User: The target is a HicB family antitoxin, from the bacterium Desulfofustis sp. PB-SRB1. Proteins of this family typically neutralize a partner toxin, HicA. The binder is a nanobody, and both chains are numbered sequentially from their first residue.
Target sequence: MERFINIHVEKLPEGVYLATSDDVPGLVAQGRTVTETMEIARDVARKLLEAQAERRTSPSLQIVGDAFDCALVVGG
Starting nanobody: QVQLQESGGGLVQPGGSLRLSCAASGSFLSNRLVGWYRQPPGKQREWVATINPFDIKTYADSVKGRFAISRDNAKNTVYLQMNDLKPEDTAVYYCNATQGRRRSWGQGTQVTVSS

The two are predicted to dock like this:
């Protein structure tokens, strides 16, 4: 079952990007581009959510509905 | 608050190897994003390598294939193995630990690659 999370992404002084999320405690991901950072963040989020489900501490996240609008980061 | 201490720097000939260590106290590195950065003489600090709690590793293009980052959670320590060193790798190397938006830095260790 797919769910939404919100990601905060910022560029650090050293030219890499950092992703965090209030929706997934402990999520920290860093990459060379926004795209790479978001890919790593998705993988880290999946692993954290799986671990939380095993401990029965899963957060309540919004489930992806039948229709929605979404922003997509493209380019290189 | 995590406190970081780098070690393992020194003088080495081109083509040589060094292993840097970043030992932490006051808190654990196992749940943090840990990175190595470097500041060459007269230049801005630049990113080198990062490892996360799930062992996802990323490297700057200039060091990929020559440097390897690793973690030993039992020793609360992160390493940077540096092989095939070049004069361009001369810098003060810093360890960084990131949790959320909070970044903590060590004092650095000097690496000098002299011809």
């Amino acid at each position: 079952m797919e769910r939404f999370i919100n990601i905060h992404v910022e560029k650090l002084p050293e030219g890499v990007y950092l992703a965090t999320s209030d929706d997934v405690p402990g999520l920290v991901a860093q990459g060379r581009t926004v795209t790479e950072t978001m890919e790593i963040a998705r993988d880290v989020a999946r692993k954290l959510l799986e671990a939380q489900a095993e401990r029965r501490t899963s957060p309540s996240l919004q489930i992806v509905g039948d229709a929605f609008d979404c922003a997509l980061v493209v380019g290189g | 608050q995590v406190q970081l201490q780098e070690s393992g720097g020194g003088l080495v000939q081109p083509g040589g190897s060094l292993r840097l260590s970043c030992a932490a106290s006051g808190s654990f590195l196992s749940n943090r994003l840990v990175g190595w950065y470097r500041q060459p003489p007269g230049k801005q600090r630049e990113w080198v390598a990062t490892i996360n709690p799930f062992d996802i590793k990323t490297y700057a293009d200039s060091v990929k294939g020559r440097f390897a980052i690793s973690r030993d959670n039992a020793k609360n320590t992160v390493y940077l193995q540096m092989n095939d060193l070049k004069p361009e790798d001369t810098a003060v190397y810093y360890c960084n630990a990131t949790q959320g938006r909070r970044r903590s830095w060590g004092q650095g260790t000097q690496v000098t690659v002299s011809s």
What does the site look like?

Model: It is a mixed surface. Target strands supply H8, E10, L12, V16, L18, T20 and Q30, loops add P13, E14, G26, V28 and R32, and a helix presents V44, K47 and L48. So there are greasy patches (V28, L18, V44, L48) beside charges (E14, R32, K47). In the starting model, the nanobody's framework residues R45 and D61 form salt bridges with target E14 and R32, while its three CDRs cover much of the rest. Every structure here is a model and every outcome a computed estimate from the predicted interface; none of it has been measured.

User: The starting nanobody is the baseline, then. The first round combines L33R, T50S and I56M. L33, in CDR1, lies against target V28 and Q30. In CDR2, T50 hydrogen-bonds to target Q30, and I56 grazes D43, V44 and K47. What is expected?

Model: The trio is expected to hurt badly, so the baseline stands. The model no longer places the nanobody with confidence, so no new contacts can be read. One plausible factor is L33R, which puts a charge where a greasy side chain met V28, but the three substitutions can't be separated.

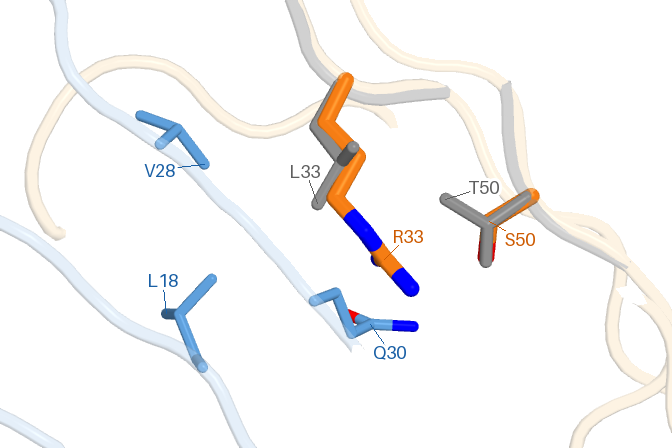
L33R and T50S laid onto the earlier design's pose, near target L18, V28 and Q30, with the old side chains gray, the new ones orange and the target's residues blue. Here and below, any dashes link polar atoms that lie close in one sampled model; the discussion ignores those that don't recur across predictions.

User: Next, from the same baseline, F54S, T58K and R101Q. F54, in CDR2, sits on the target helix at V44, K47 and L48. T58, also in CDR2, brushes Q30 and I40, and R101, in CDR3, rests against H8.

Model: Again the prediction is a large loss, with no trustworthy placement, and nothing is carried forward. F54S gives up a big aromatic surface for a small polar group, which probably matters, though T58K and R101Q may share the blame.

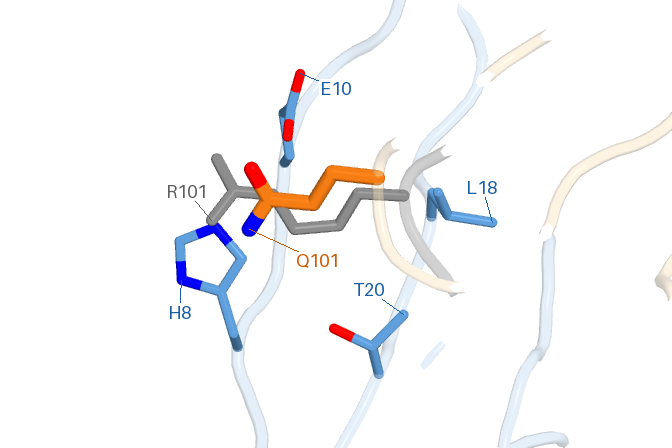
R101Q, with target H8, E10, L18 and T20.

User: What about F54L, Y59W and R103K in one round? F54 has the helix contacts just described, Y59 in CDR2 skims target R32, and R103 in CDR3 packs on L12 and forms a salt bridge with E14.

Model: This set too is expected to hurt severely, and the baseline is kept. The model loses its grip on the pose. R103K even preserves the positive charge, so charge alone does not account for the result, and the round can't say which substitution is responsible.

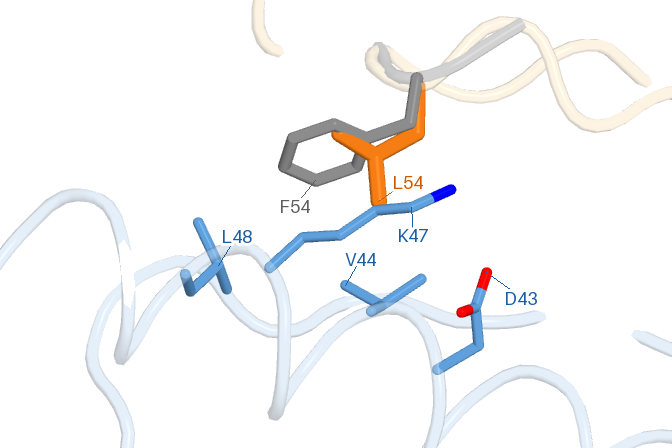
F54L laid onto the earlier design's pose, with target D43, V44, K47 and L48.

User: Now a single substitution, T50R. The threonine hydrogen-bonds to target Q30.

Model: On its own, T50R is expected to hurt a great deal, and it is dropped. No reliable pose remains. Because nothing else changed, the loss belongs to this position: a long, charged side chain probably does not fit where a small polar one sat.

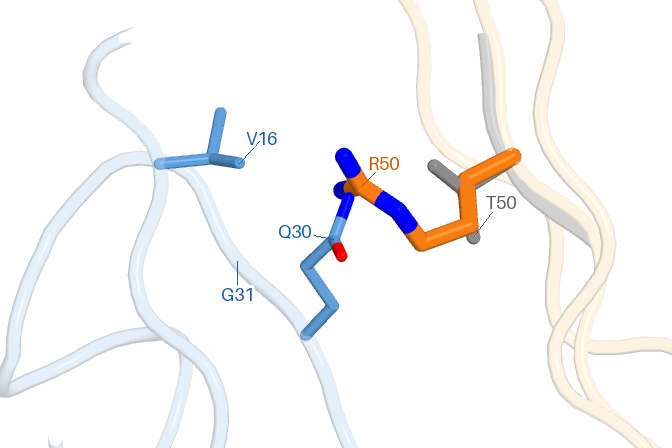
T50R laid onto the earlier design's pose, with target V16, Q30 and G31.

User: And F54L alone, still against the starting baseline? The phenylalanine covers V44, K47 and L48.

Model: It is expected to hurt, clearly but less than the trio that contained it, so F54 stays. The pose survives here: L54 still packs on V44 and K47 but no longer on L48. Leucine is smaller and lacks the aromatic ring, which likely leaves the helix less well covered.

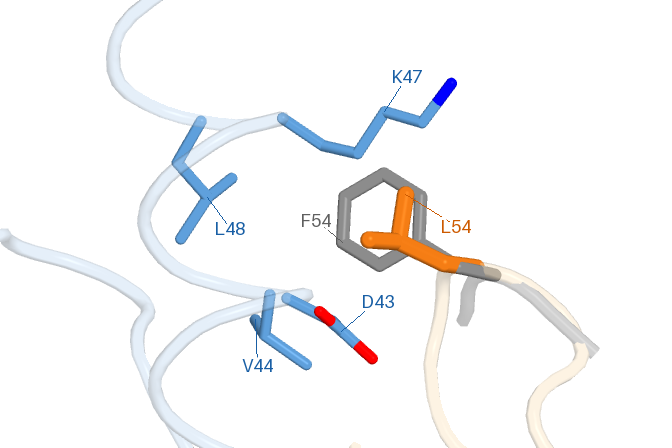
F54L, with target D43, V44, K47 and L48.

User: The following round joins T58I, G100Y and R103Y. T58 brushes Q30 and I40, G100 in CDR3 lightly meets L18, T20 and V28, and R103 has its L12 packing and E14 salt bridge.

Model: Together they are expected to do serious harm, and the baseline is unchanged. The predicted pose is not dependable. R103Y removes the positive charge facing E14 and G100Y adds bulk where there was no side chain; either could contribute, and neither is isolated.

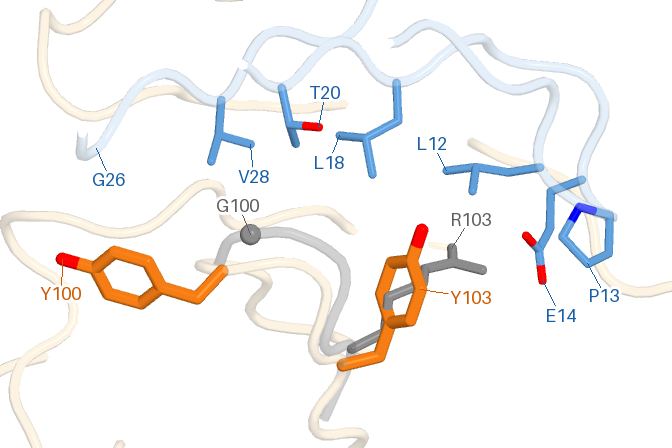
R103Y and G100Y laid onto the earlier design's pose, with target L12, P13, E14, L18, T20, G26 and V28.

User: Then L33K, Y59E and R103T. As before, L33 lies on V28 and Q30, Y59 skims R32, and R103 pairs with E14 and packs on L12.

Model: A heavy loss is predicted, and all three are discarded, with no confident arrangement to inspect. L33K brings a charge to a greasy contact, while R103T takes one away from opposite E14. Both are reasonable suspects, but only as part of the group.

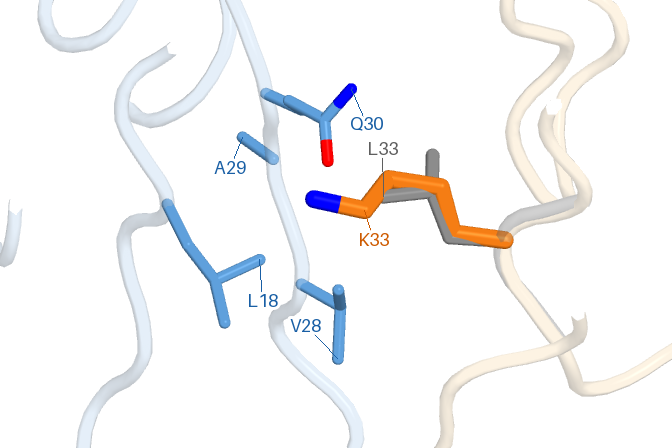
L33K laid onto the earlier design's pose, with target L18, V28, A29 and Q30.

User: Consider Q99E alone. Q99, in CDR3, has only a glancing contact with target V28.

Model: It is expected to make essentially no difference, so the baseline keeps Q99. E99 has no lasting contact with the target. With so little touching at the outset, there was probably little to lose.

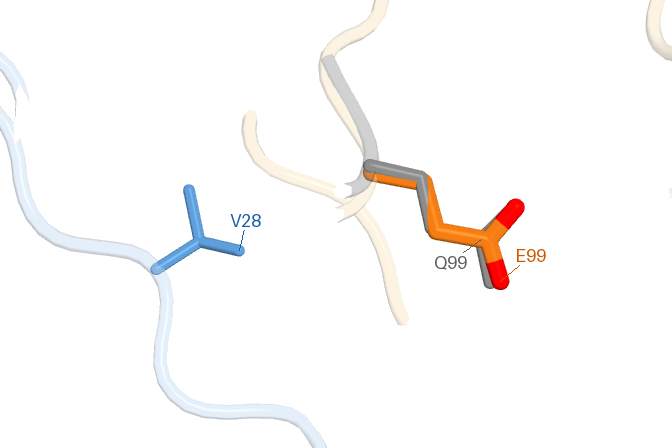
Q99E, with target V28.

User: Next comes N52Y. N52, in CDR2, lightly touches target I40 and V44.

Model: N52Y is expected to hurt, and N52 is retained. Y52 itself makes more contacts, packing on A29, I40 and V44 and hydrogen-bonding to the backbone of Q30. Its neighbors shift, however: L33 gains A29 but loses Q30, and F54 loses V44. The large ring may be disturbing contacts that were already working.

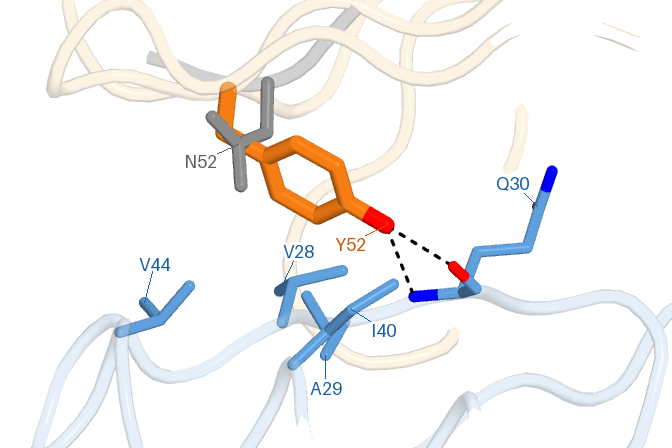
N52Y, with target V28, A29, Q30, I40 and V44.

User: How about L33I, F54N and T98P together? L33 packs on V28 and Q30, F54 on V44, K47 and L48, and T98 in CDR3 on L18.

Model: The combination is expected to hurt strongly, leaving the baseline as it was and the pose unresolved. F54N swaps an aromatic for a small polar group against the helix, a likely contributor. L33I stays greasy, so its part is unclear, as is that of T98P.

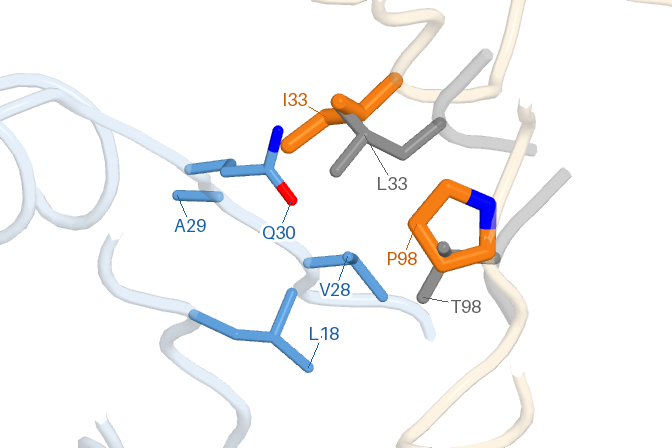
L33I and T98P, with target L18, V28, A29 and Q30.

User: Back to position 50, with T50N alone. The threonine's contact is the hydrogen bond to Q30.

Model: T50N is expected to help, and it joins the baseline. The contacts don't explain why: N50 only grazes Q30, the hydrogen bond is gone, and F54 no longer packs on V44. All that can be said is that a small polar side chain is still accommodated here.

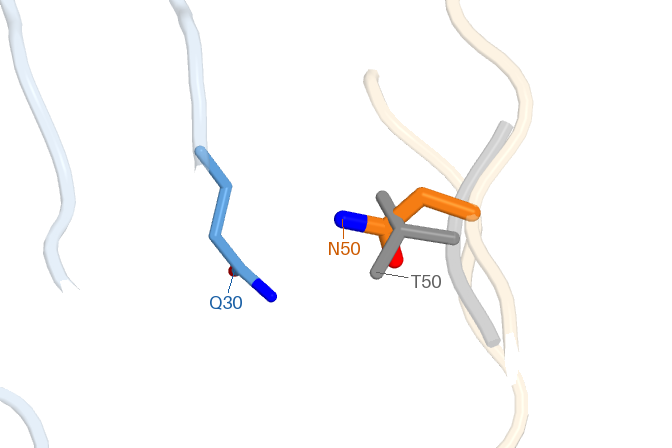
T50N, with target Q30.

User: With N50 in the baseline, take P53R. P53, in CDR2, has no steady contact with the target.

Model: This substitution is also expected to help, and it is carried forward. R53 now packs on target L48, so the likely reason is simply reach: the longer side chain adds contact at the helix where proline made none.

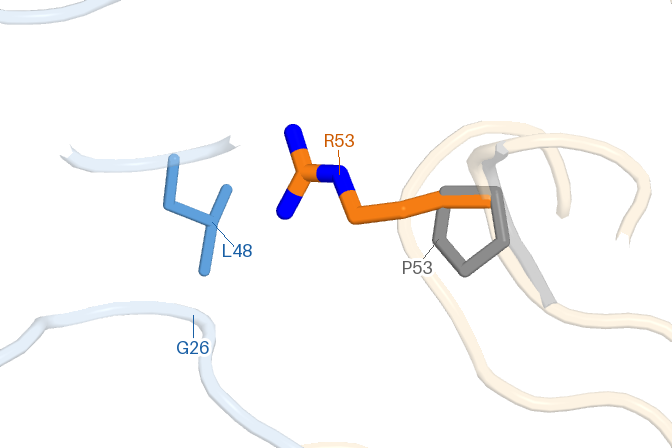
P53R, with target G26 and L48.

User: From this baseline with N50 and R53, the next round is L33G, F54P and R103G. These are the residues on V28 and Q30, on the helix, and at L12 and E14.

Model: A large loss is expected, and the baseline holds. No credible pose emerges. All three substitutions strip away side chain that was touching the target, which probably explains the result as a group, though not the share of each.

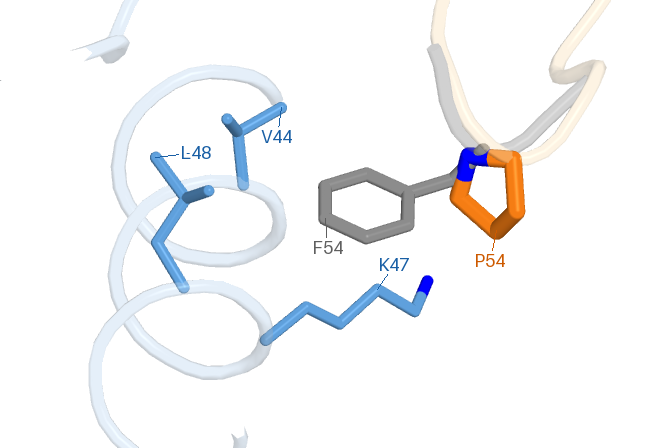
F54P laid onto the earlier design's pose, with target V44, K47 and L48.

User: Then N50A, G100K and R101Y. N50 barely meets Q30, G100 lightly touches L18, T20 and V28, and R101 packs on H8.

Model: They are expected to hurt badly as a set, so none is kept, and the interface can't be modelled with confidence. G100K places a long charged chain near greasy L18 and V28, a possible cause, but N50A and R101Y changed at the same time.

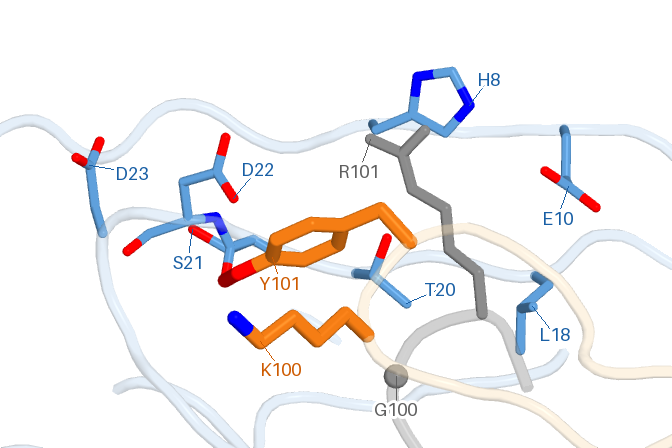
R101Y and G100K, with target H8, E10, L18, T20, S21, D22 and D23.

User: Now F28S and R32K in CDR1, with K57T in CDR2. None of the three has a steady contact with the target.

Model: The trio is expected to help, and all three enter the baseline. Yet S28, K32 and T57 don't settle against the target either, so the contacts offer no explanation, and no one substitution can claim the gain.

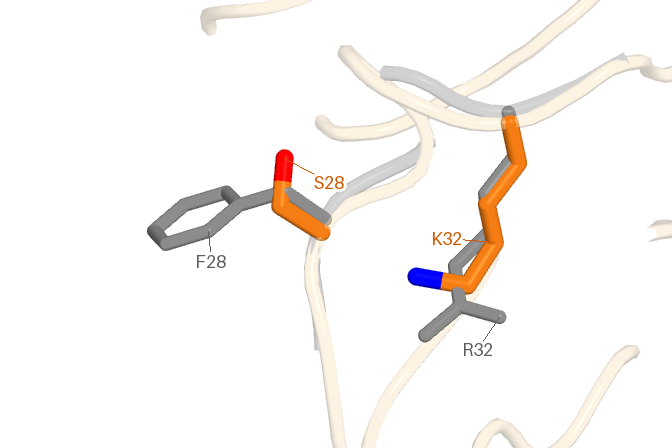
F28S and R32K, with no target residue close enough to be drawn.

User: Against that updated baseline, try L29I in CDR1 with I56F and T58N in CDR2. In the current model, none of these positions has a steady target contact.

Model: No real change is expected, so the baseline stays put. There are new contacts, with F56 packing on I40 and N58 hydrogen-bonding to E36, while I29 touches nothing. Any benefit from them may be too small to matter, or offset elsewhere.

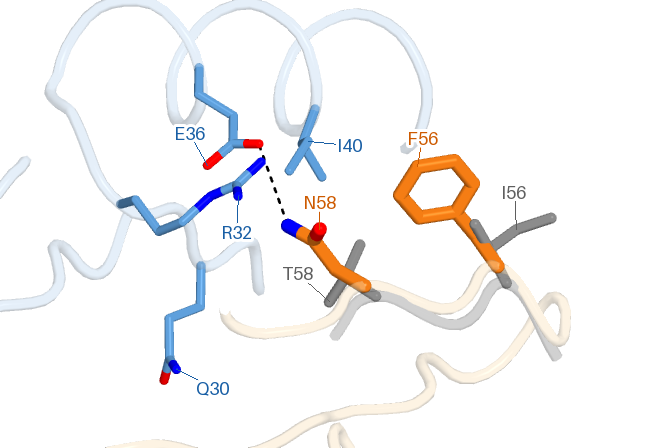
T58N and I56F, with target Q30, R32, E36 and I40.

User: And N50T, which puts threonine back at position 50? N50 just grazes Q30.

Model: It is expected to hurt, and N50 remains. T50 regains its hydrogen bond to Q30, yet the prediction worsens. This mirrors the earlier T50N round: asparagine is favored in both settings, for a reason the contacts don't reveal.

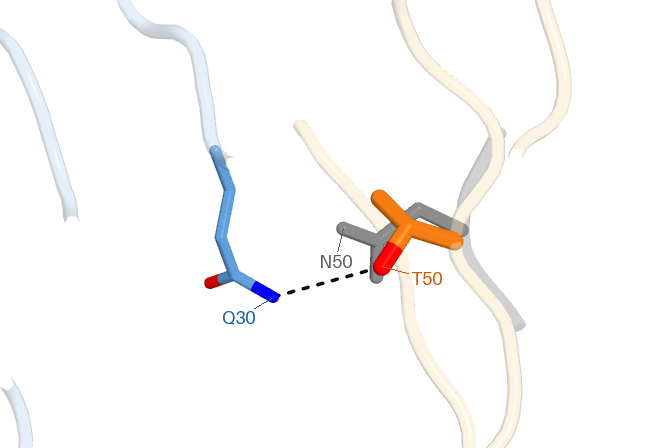
N50T, with target Q30.

User: Which design is the overall best, and how does it compare with the start?

Model: It is the baseline carrying F28S, R32K, T50N, P53R and K57T. It is predicted to be far better than the starting nanobody, with a confidently modelled interface.
Final nanobody: QVQLQESGGGLVQPGGSLRLSCAASGSSLSNKLVGWYRQPPGKQREWVANINRFDITTYADSVKGRFAISRDNAKNTVYLQMNDLKPEDTAVYYCNATQGRRRSWGQGTQVTVSS

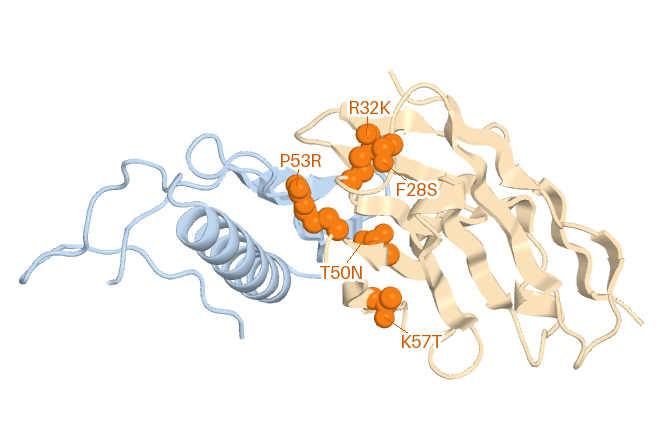
The whole final complex, target pale blue and nanobody pale orange, with the side chains that differ from the start as orange spheres.

User: So what does this target want from a binder?

Model: The predictions favor a large aromatic at binder position 54, covering V44, K47 and L48 on the target helix. Leucine alone is expected to hurt there, and serine, asparagine and proline appear only in groups that fare badly. Beside it, a long side chain at 53 is favored, as R53 reaches L48.

Position 50, near target Q30, favors a small polar residue, asparagine over threonine, and arginine should be avoided. The hydrogen bond to Q30 is not a reliable guide. At 52, a bulky tyrosine is best avoided, despite the contacts it adds.

Other positions call for more caution. Keeping L33 against V28 looks sensible, as does keeping R103 by L12 and E14 and R101 by H8, but every replacement tried there came in a losing group, so none is proven to be at fault. The framework contacts, including R45 with E14 and D61 with R32, were never varied; keeping them is prudent rather than tested.

Finally, new contacts alone don't predict a gain, and the helpful trio at 28, 32 and 57 shows that a gain can come without any.